Q: A lone histidine sits among phenylalanines and leucines at this site on a DUF192 domain-containing protein from Bacillales.

The target is: MQLVIRETREVVASEVKEAYTFAKRLKGLMFTGRLPEWTAIHLAPCTSVHTFFMKYAIDVVHMDDQSMVTGVETGLKPGKLGKKFRGTHSIVELPAGTAAKTTLVPGQILVFEKGEI

The starting minibinder is: MERPRRALIYLMSDKDGIFSKLPEKKKEKLEKIFEFLLSFYDFDDIESDEDEEDVEEIIDEMYDELRKNPGDIEQMIEFVRENQ

Here is the predicted structure of the unmutated complex.
């Protein structure tokens, strides 16, 4: 699975880890050494995040129940509480700096697609 | 609002009666971890034995990290309180 901005067709992540169970959402990226470039984790349902027990910074993308971006928080450092955005239903976490390398902004639709080989 | 902390402790950690035998300082740290988790997560979503076991492992890992850095738990709770 890859994550793509519908409006621009830009690939935000080439691999998406799914955290759709309570335990997977709870664990998230805690205790890990890094998130590989172009790898995302999708936490659903989820309305906010924290970075306690994390070892690196991340970019945090909030989405509503129609996968419209409701907010983007860049460079959230370890040991912090993430911002809240109205309407959030799920969250995608990306390596820090990914949002700056893309055209990702609130109002866009994110699509989870099978990657082209 | 209601904090189902004790229900969570019962469901997740005491299958062998171990939690009730812990030193008071360790119990206190686990309770603060549970309070933190309850502020962020909807524990109505724990509906499988597999999920329960995975959560117990995650809590053990959290405890081990906080043992190394004992001041971090108070910082964590303070941040959650401020954010509501």
């Amino acid at each position: 699975m890859q994550l793509v901005i519908r409006e621009t067709r830009e690939v935000v992540a080439s691999e998406v880890k799914e955290a759709y169970t309570f335990a997977k959402r709870l664990k998230g990226l805690m205790f890990t050494g890094r998130l590989p470039e172009w790898t995302a984790i999708h936490l659903a349902p989820c309305t906010s995040v924290h970075t306690f027990f994390m070892k690196y910074a991340i970019d945090v993308v909030h989405m509503d129940d129609q996968s419209m971006v409701t907010g983007v928080e860049t460079g959230l450092k370890p040991g912090k509480l993430g911002k809240k955005f109205r309407g959030t239903h799920s969250i995608v976490e990306l390596p820090a700096g990914t949002a700056a390398k893309t055209t990702l902004v609130p109002g866009q639709i994110l699509v989870f697609e099978k990657g082209e080989i | 609002m209601e904090r189902p902390r004790r229900a969570l402790i019962y469901l997740m950690s005491d299958k062998d009666g171990i939690f009730s035998k812990l030193p008071e300082k360790k119990k206190e740290k686990l309770e603060k971890i549970f309070e933190f988790l309850l502020s962020f997560y909807d524990f109505d979503d724990i509906e499988s034995d597999e999920d329960e076991e995975d959560v117990e492992e995650i809590i053990d890992e959290m405890y081990d990290e906080l043992r190394k850095n004992p001041g971090d738990i108070e910082q964590m709770i303070e941040f959650v309180r401020e954010n509501q």

How do they meet?

A: Binder helix 2 covers that histidine, target His50. Helix 3 lies along target Phe22, Leu26, Phe31 and Phe53, while helix 4 reaches target Phe52, Phe53 and Leu81. All structures and binding changes here are computed predictions, not observations.

Q: Each variant carries binder substitutions and is compared with the reference, the best design so far. Does F36A/L37F hold onto the target as well as the starting design?

A: No, it is predicted to hold on less well. In the reference, binder Phe36 rests against target His50 and Phe52, and binder Leu37 against target Leu26. Removing one ring and adding another next door may spoil the fit, but the variant cannot be placed reliably.

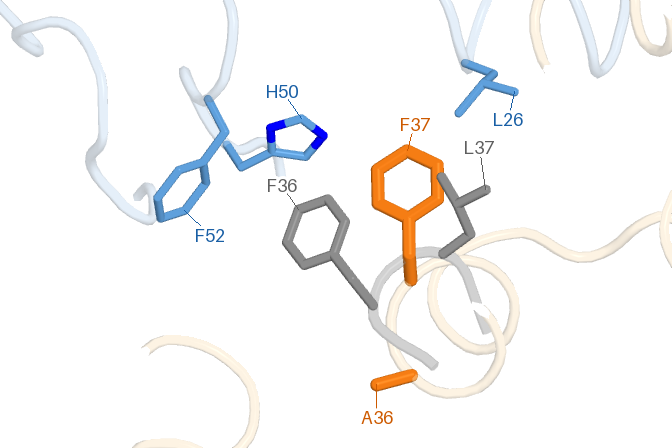
F36A/L37F is overlaid on the reference pose, with old side chains gray, new ones orange, and target Leu26, His50 and Phe52 blue. These views use one predicted model apiece and draw its polar contacts as dashes; the discussion ignores those that don't recur across predictions.

Q: How does predicted affinity change with I46F/D51Y/M62F?

A: It falls. Binder Asp51 hydrogen-bonds to the backbone of target Phe22 and Ala23, a role tyrosine probably fills poorly. The other substitutions enlarge side chains already touching the target, though the new arrangement is uncertain.

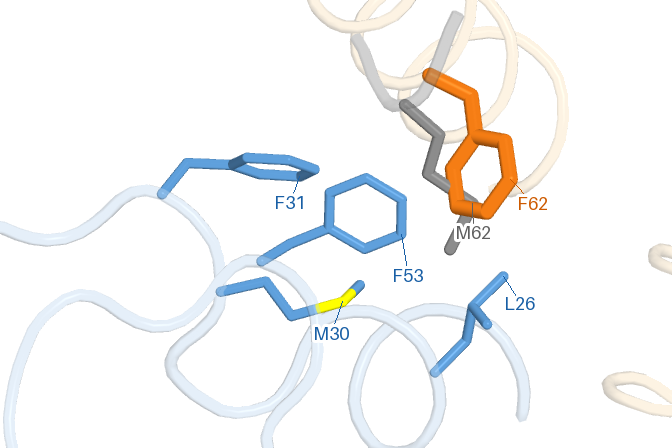
M62F is overlaid on the reference pose beside target Met30, Phe31 and Phe53.

Q: Does Y41F/E61R/L66M lose or gain affinity?

A: It loses predicted affinity. Y41F removes the hydroxyl available to bond with target His50, E61R reverses a charge beside target Phe31, and L66M alters a contact with target Phe53. Without a dependable structure, the cause stays open.

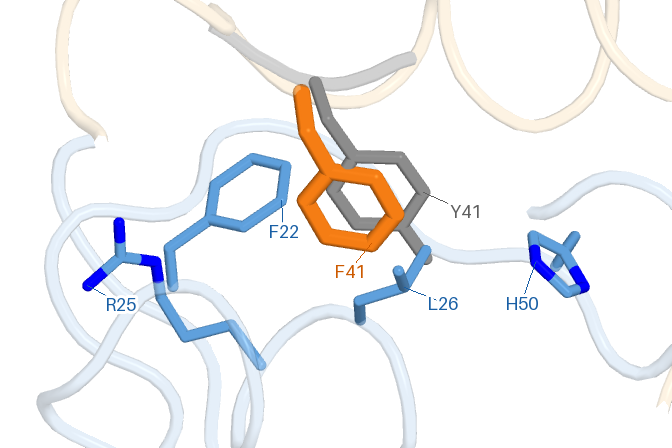
Y41F is shown with target Phe22, Leu26 and His50.

Q: Claim: F40R/M76L binds better than the reference. Agree or disagree?

A: Disagree; it is predicted to bind worse. Binder Phe40 lies against target His50 and Leu81, where burying a charge could be costly, and binder Met76 meets target Phe52 and Phe53. Where the replacements settle is unclear.

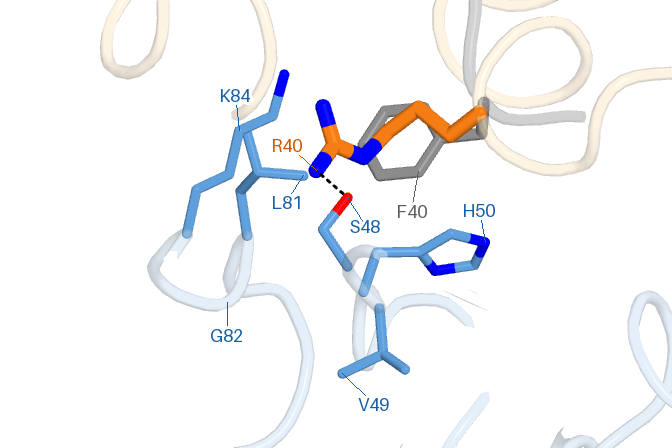
F40R appears near target His50 and Leu81.

Q: Is F40N/F43Y/M62V an upgrade?

A: No, a predicted downgrade, with no trustworthy placement. Valine may lack the reach of binder Met62, which spans target Met30, Phe31 and Phe53. The other substitutions add polarity beside target Leu81 and Phe22.

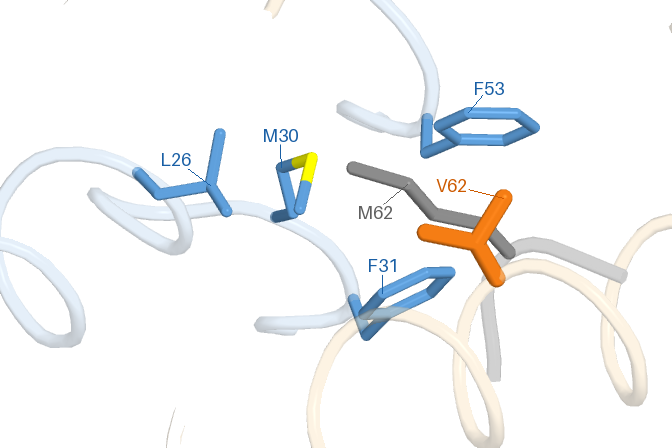
M62V is drawn with target Met30, Phe31 and Phe53.

Q: Does L66F/Q75K hold on as well as the reference?

A: No, its modelled hold is weaker. Binder Leu66 touches target Phe53, while binder Gln75 only grazes target Phe52. A rigid ring might crowd the first contact, but the variant's geometry is unresolved.

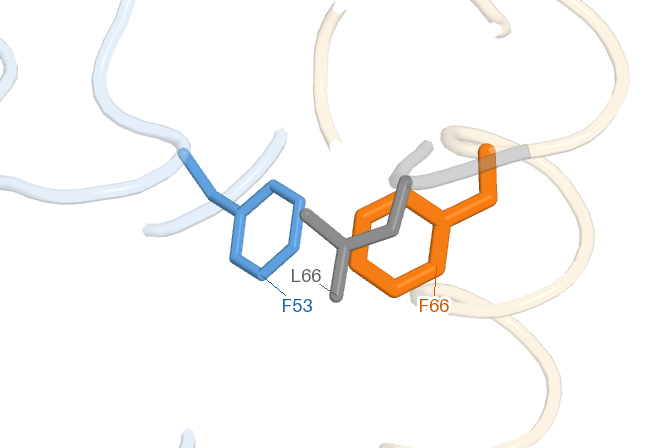
L66F is shown beside target Phe53.

Q: Describe the change in predicted affinity from I46F/M62V/L66F.

A: It falls. The original side chains meet the target's aromatic rings at Phe22, Phe31 and Phe53. All the replacements remain hydrophobic, which suggests that shape matters too, although no reliable complex emerges.

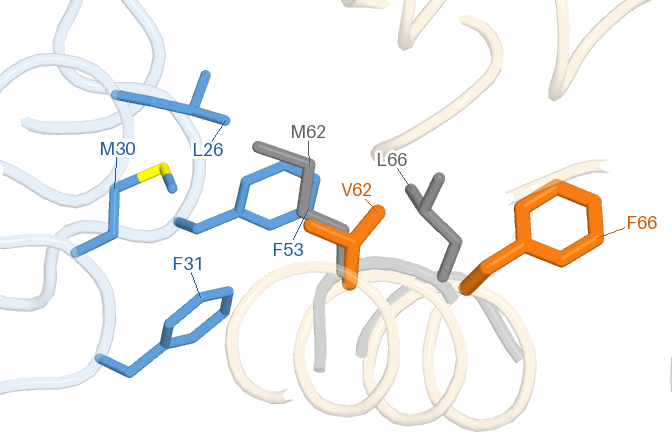
M62V/L66F appears with target Met30, Phe31 and Phe53.

Q: Does F43I/M76V gain or lose affinity?

A: It is predicted to lose affinity. Binder Phe43 contacts target Phe22, and binder Met76 spans target Phe52 and Phe53. Shorter, branched side chains may not reach as well, but their positions are uncertain.

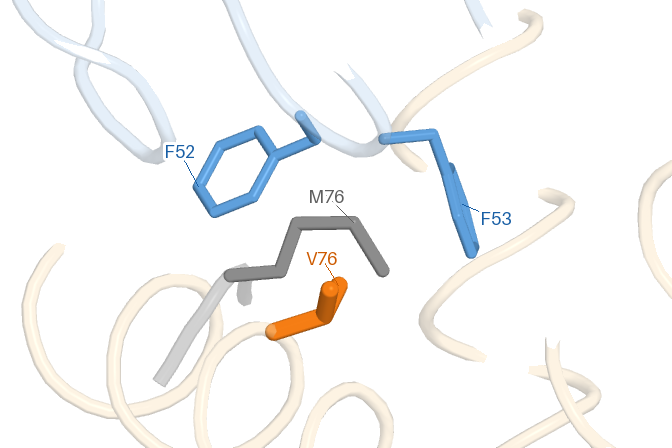
M76V is drawn beside target Phe52 and Phe53.

Q: Claim: M1S/M76Y/F79I is a better binder. Agree or disagree?

A: Agree, it is predicted to bind far better and becomes the reference. In binder helix 4, Tyr76 keeps methionine's contacts with target Phe52 and Phe53 and adds a hydrogen bond to the latter's backbone. Binder Ile79 retains target Phe52 and also reaches Leu81. Binder residue 1 has no stable contact either way.

Tyrosine plausibly helps by offering both a ring and a hydroxyl, but its share is not isolated. Contacts also shift elsewhere: binder Tyr41 loses its hydrogen bond to target His50, and binder Arg3 meets target Phe22 as binder Tyr41 and Phe43 leave it.

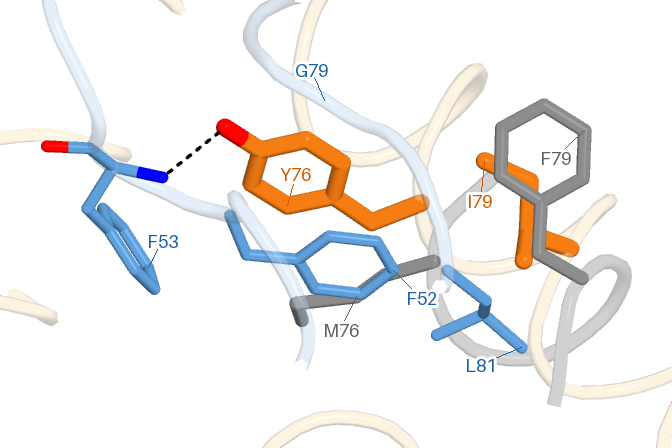
M76Y/F79I is shown with target Phe52, Phe53 and Leu81.

Q: Is L38Q/L66I an upgrade on this reference?

A: No, a large predicted downgrade. Binder Leu38, in helix 2, leans on target Leu26, whereas glutamine finds no lasting partner. Binder Ile66 still touches target Phe53, so the lost hydrophobic contact is the likelier explanation.

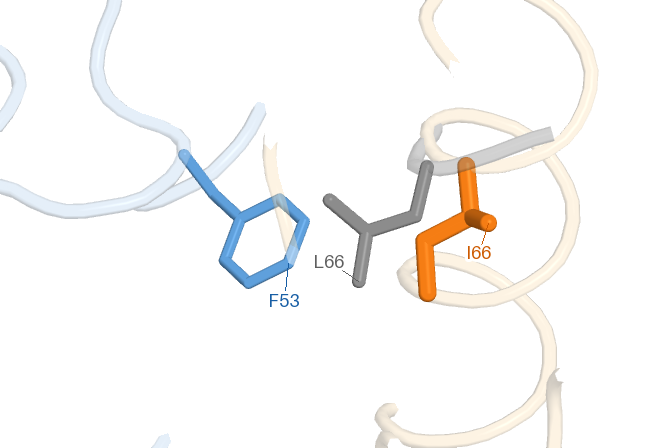
L66I appears beside target Phe53.

Q: Does D45W/Y76Q keep its hold on the target?

A: No, it is predicted to hold on far less well. Tryptophan cannot form the salt bridge that binder loop residue Asp45 makes with target Arg25, and glutamine removes the ring against target Phe52 and Phe53. Either could matter, and the variant has no convincing bound position.

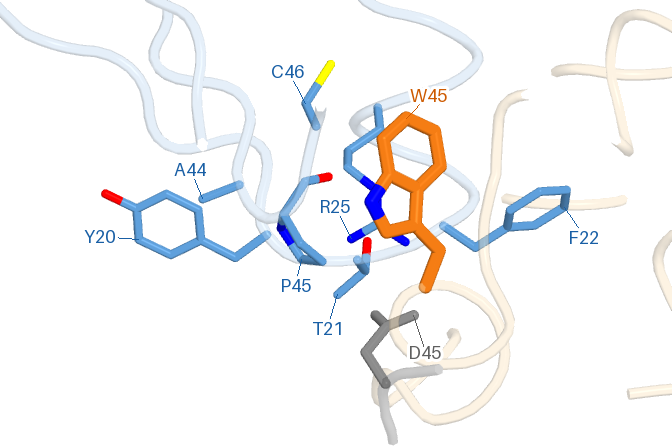
D45W is overlaid on the reference pose near target Phe22, Arg25 and Pro45.

Q: What happens to predicted affinity with D49E/I58V?

A: It falls. Binder Ile58, in helix 3, touches target Ala23, Leu26 and Lys27, and the smaller valine loses Ala23. Binder residue 49 has no consistent contact before or after, which points tentatively to looser packing around the valine.

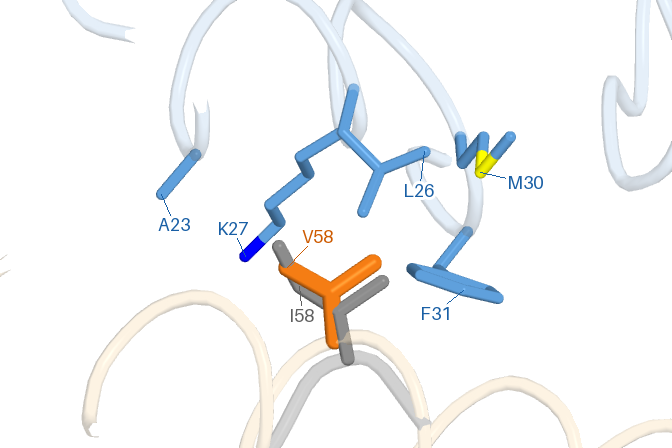
I58V is drawn with target Ala23, Leu26 and Lys27.

Q: Does L38V/I58F/Q75L lose or gain affinity?

A: It loses a great deal of predicted affinity. Binder Phe58 reaches target Met30 and Phe31 but gives up Ala23, and binder Val38 trades target Leu26 for Phe22. Q75L removes a hydrogen bond to the backbone of target Gly79. The new contacts apparently do not make up for the old.

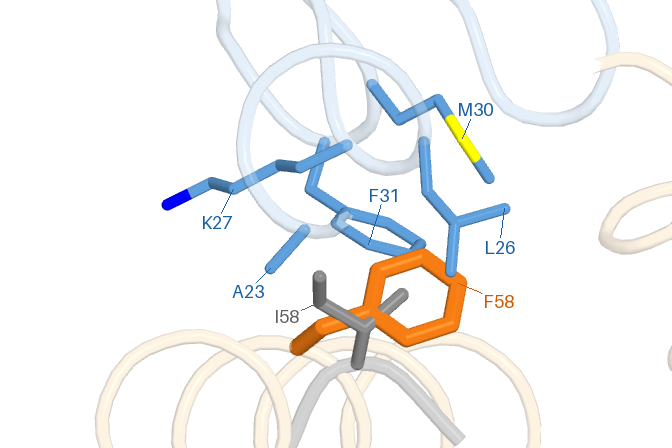
I58F is shown with target Ala23, Leu26, Met30 and Phe31.

Q: Claim: F40S/Y41Q binds better. Agree or disagree?

A: Disagree; its computed binding is worse. Binder Phe40 covers target Ser48, Val49 and His50, while serine merely brushes the histidine. Binder Gln41 hydrogen-bonds to target Arg25 but lacks tyrosine's contacts with target Leu43, Cys46 and His50. Smaller polar side chains probably leave this patch underfilled.

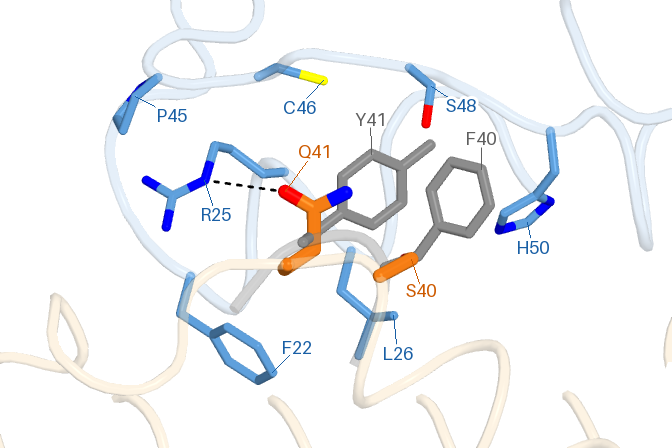
F40S/Y41Q appears with target Arg25, Cys46, Ser48 and His50.

Q: Is F36A/L37F/M62L an upgrade?

A: No, a steep predicted downgrade. In this reference, binder Phe36 meets target Leu81, binder Leu37 meets target His50, Phe52 and Phe53, and binder Met62 spans target Met30, Phe31 and Phe53. Reshaping all three may disrupt that packing, but the new contacts cannot be established.

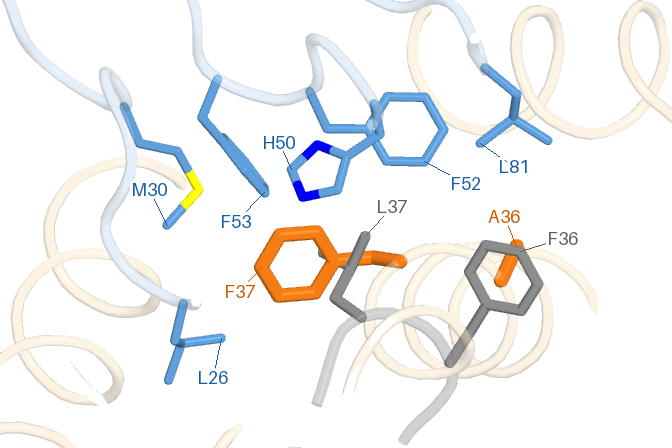
F36A/L37F is drawn with target His50, Phe52, Phe53 and Leu81.

Q: Does D42T/D45Q/V55T hold on as well as before?

A: No, it is expected to hold on less well. D45Q gives up the salt bridge to target Arg25, and binder Thr42 only skims target Phe22. V55T puts a hydroxyl into a nonpolar contact, keeping target Phe22 but losing Ala23. Any of these could contribute.

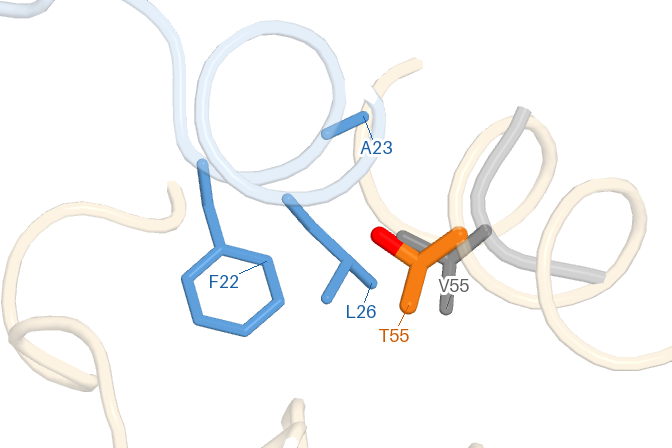
V55T is shown beside target Phe22, Ala23 and Leu26.

Q: Describe the change in predicted affinity from F40L/F43V.

A: It rises, and this variant becomes the reference. Binder Leu40 preserves the contacts with target Ser48, Val49 and His50, while binder Val43 keeps target Pro45 but releases Cys46. Binder Tyr41 regains target Phe22 and leaves Leu43. Smaller hydrophobic side chains may seat more comfortably, though the contacts do not clearly explain the gain.

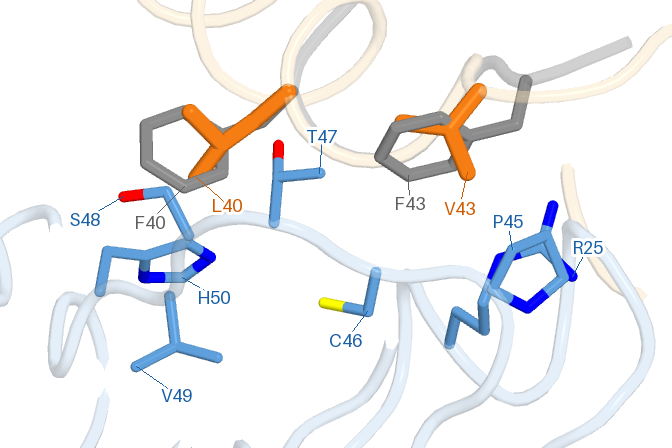
F40L/F43V appears with target Pro45, Cys46, Ser48, Val49 and His50.

Q: Which design is best overall?

A: The one carrying M1S/F40L/F43V/M76Y/F79I, which has a confidently modelled interface and is predicted to bind far better than the start.

Its sequence is: SERPRRALIYLMSDKDGIFSKLPEKKKEKLEKIFEFLLSLYDVDDIESDEDEEDVEEIIDEMYDELRKNPGDIEQYIEIVRENQ

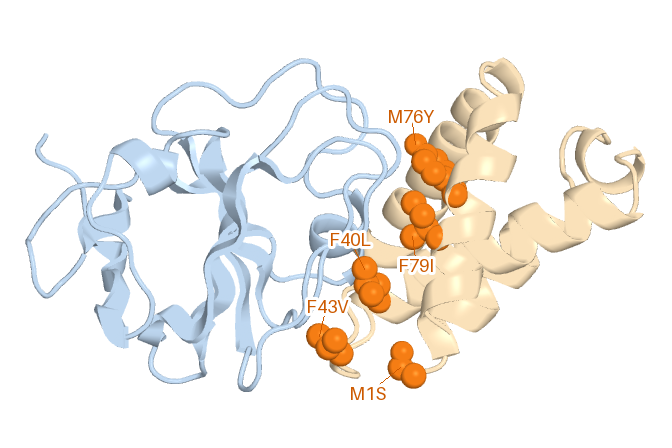
The final complex shows the target in pale blue, the binder in pale orange and the substituted side chains as orange spheres.

Q: What does this target want from a binder?

A: The predictions favor a closely fitted hydrophobic face with a few polar anchors. Binder Tyr76 and Ile79 cover target Phe52, with the tyrosine also bonding to the backbone of target Phe53. Medium-sized Leu40 and aromatic Tyr41 on the binder flank target His50, and compact binder Val43 meets target Pro45. Binder Leu38, Val55, Ile58 and Met62 supply nonpolar side chains along the target stretch from Phe22 to Phe31. An acidic loop residue seems to suit target Arg25, a role binder Asp44 takes in the final design.

The predictions disfavor variants with polar replacements at binder positions 38, 40 and 55, reshaped side chains at 36, 37, 58, 62 and 66, or the loss of Asp45, Asp51 or Gln75. Every variant combines substitutions, so these preferences for single positions remain inferences.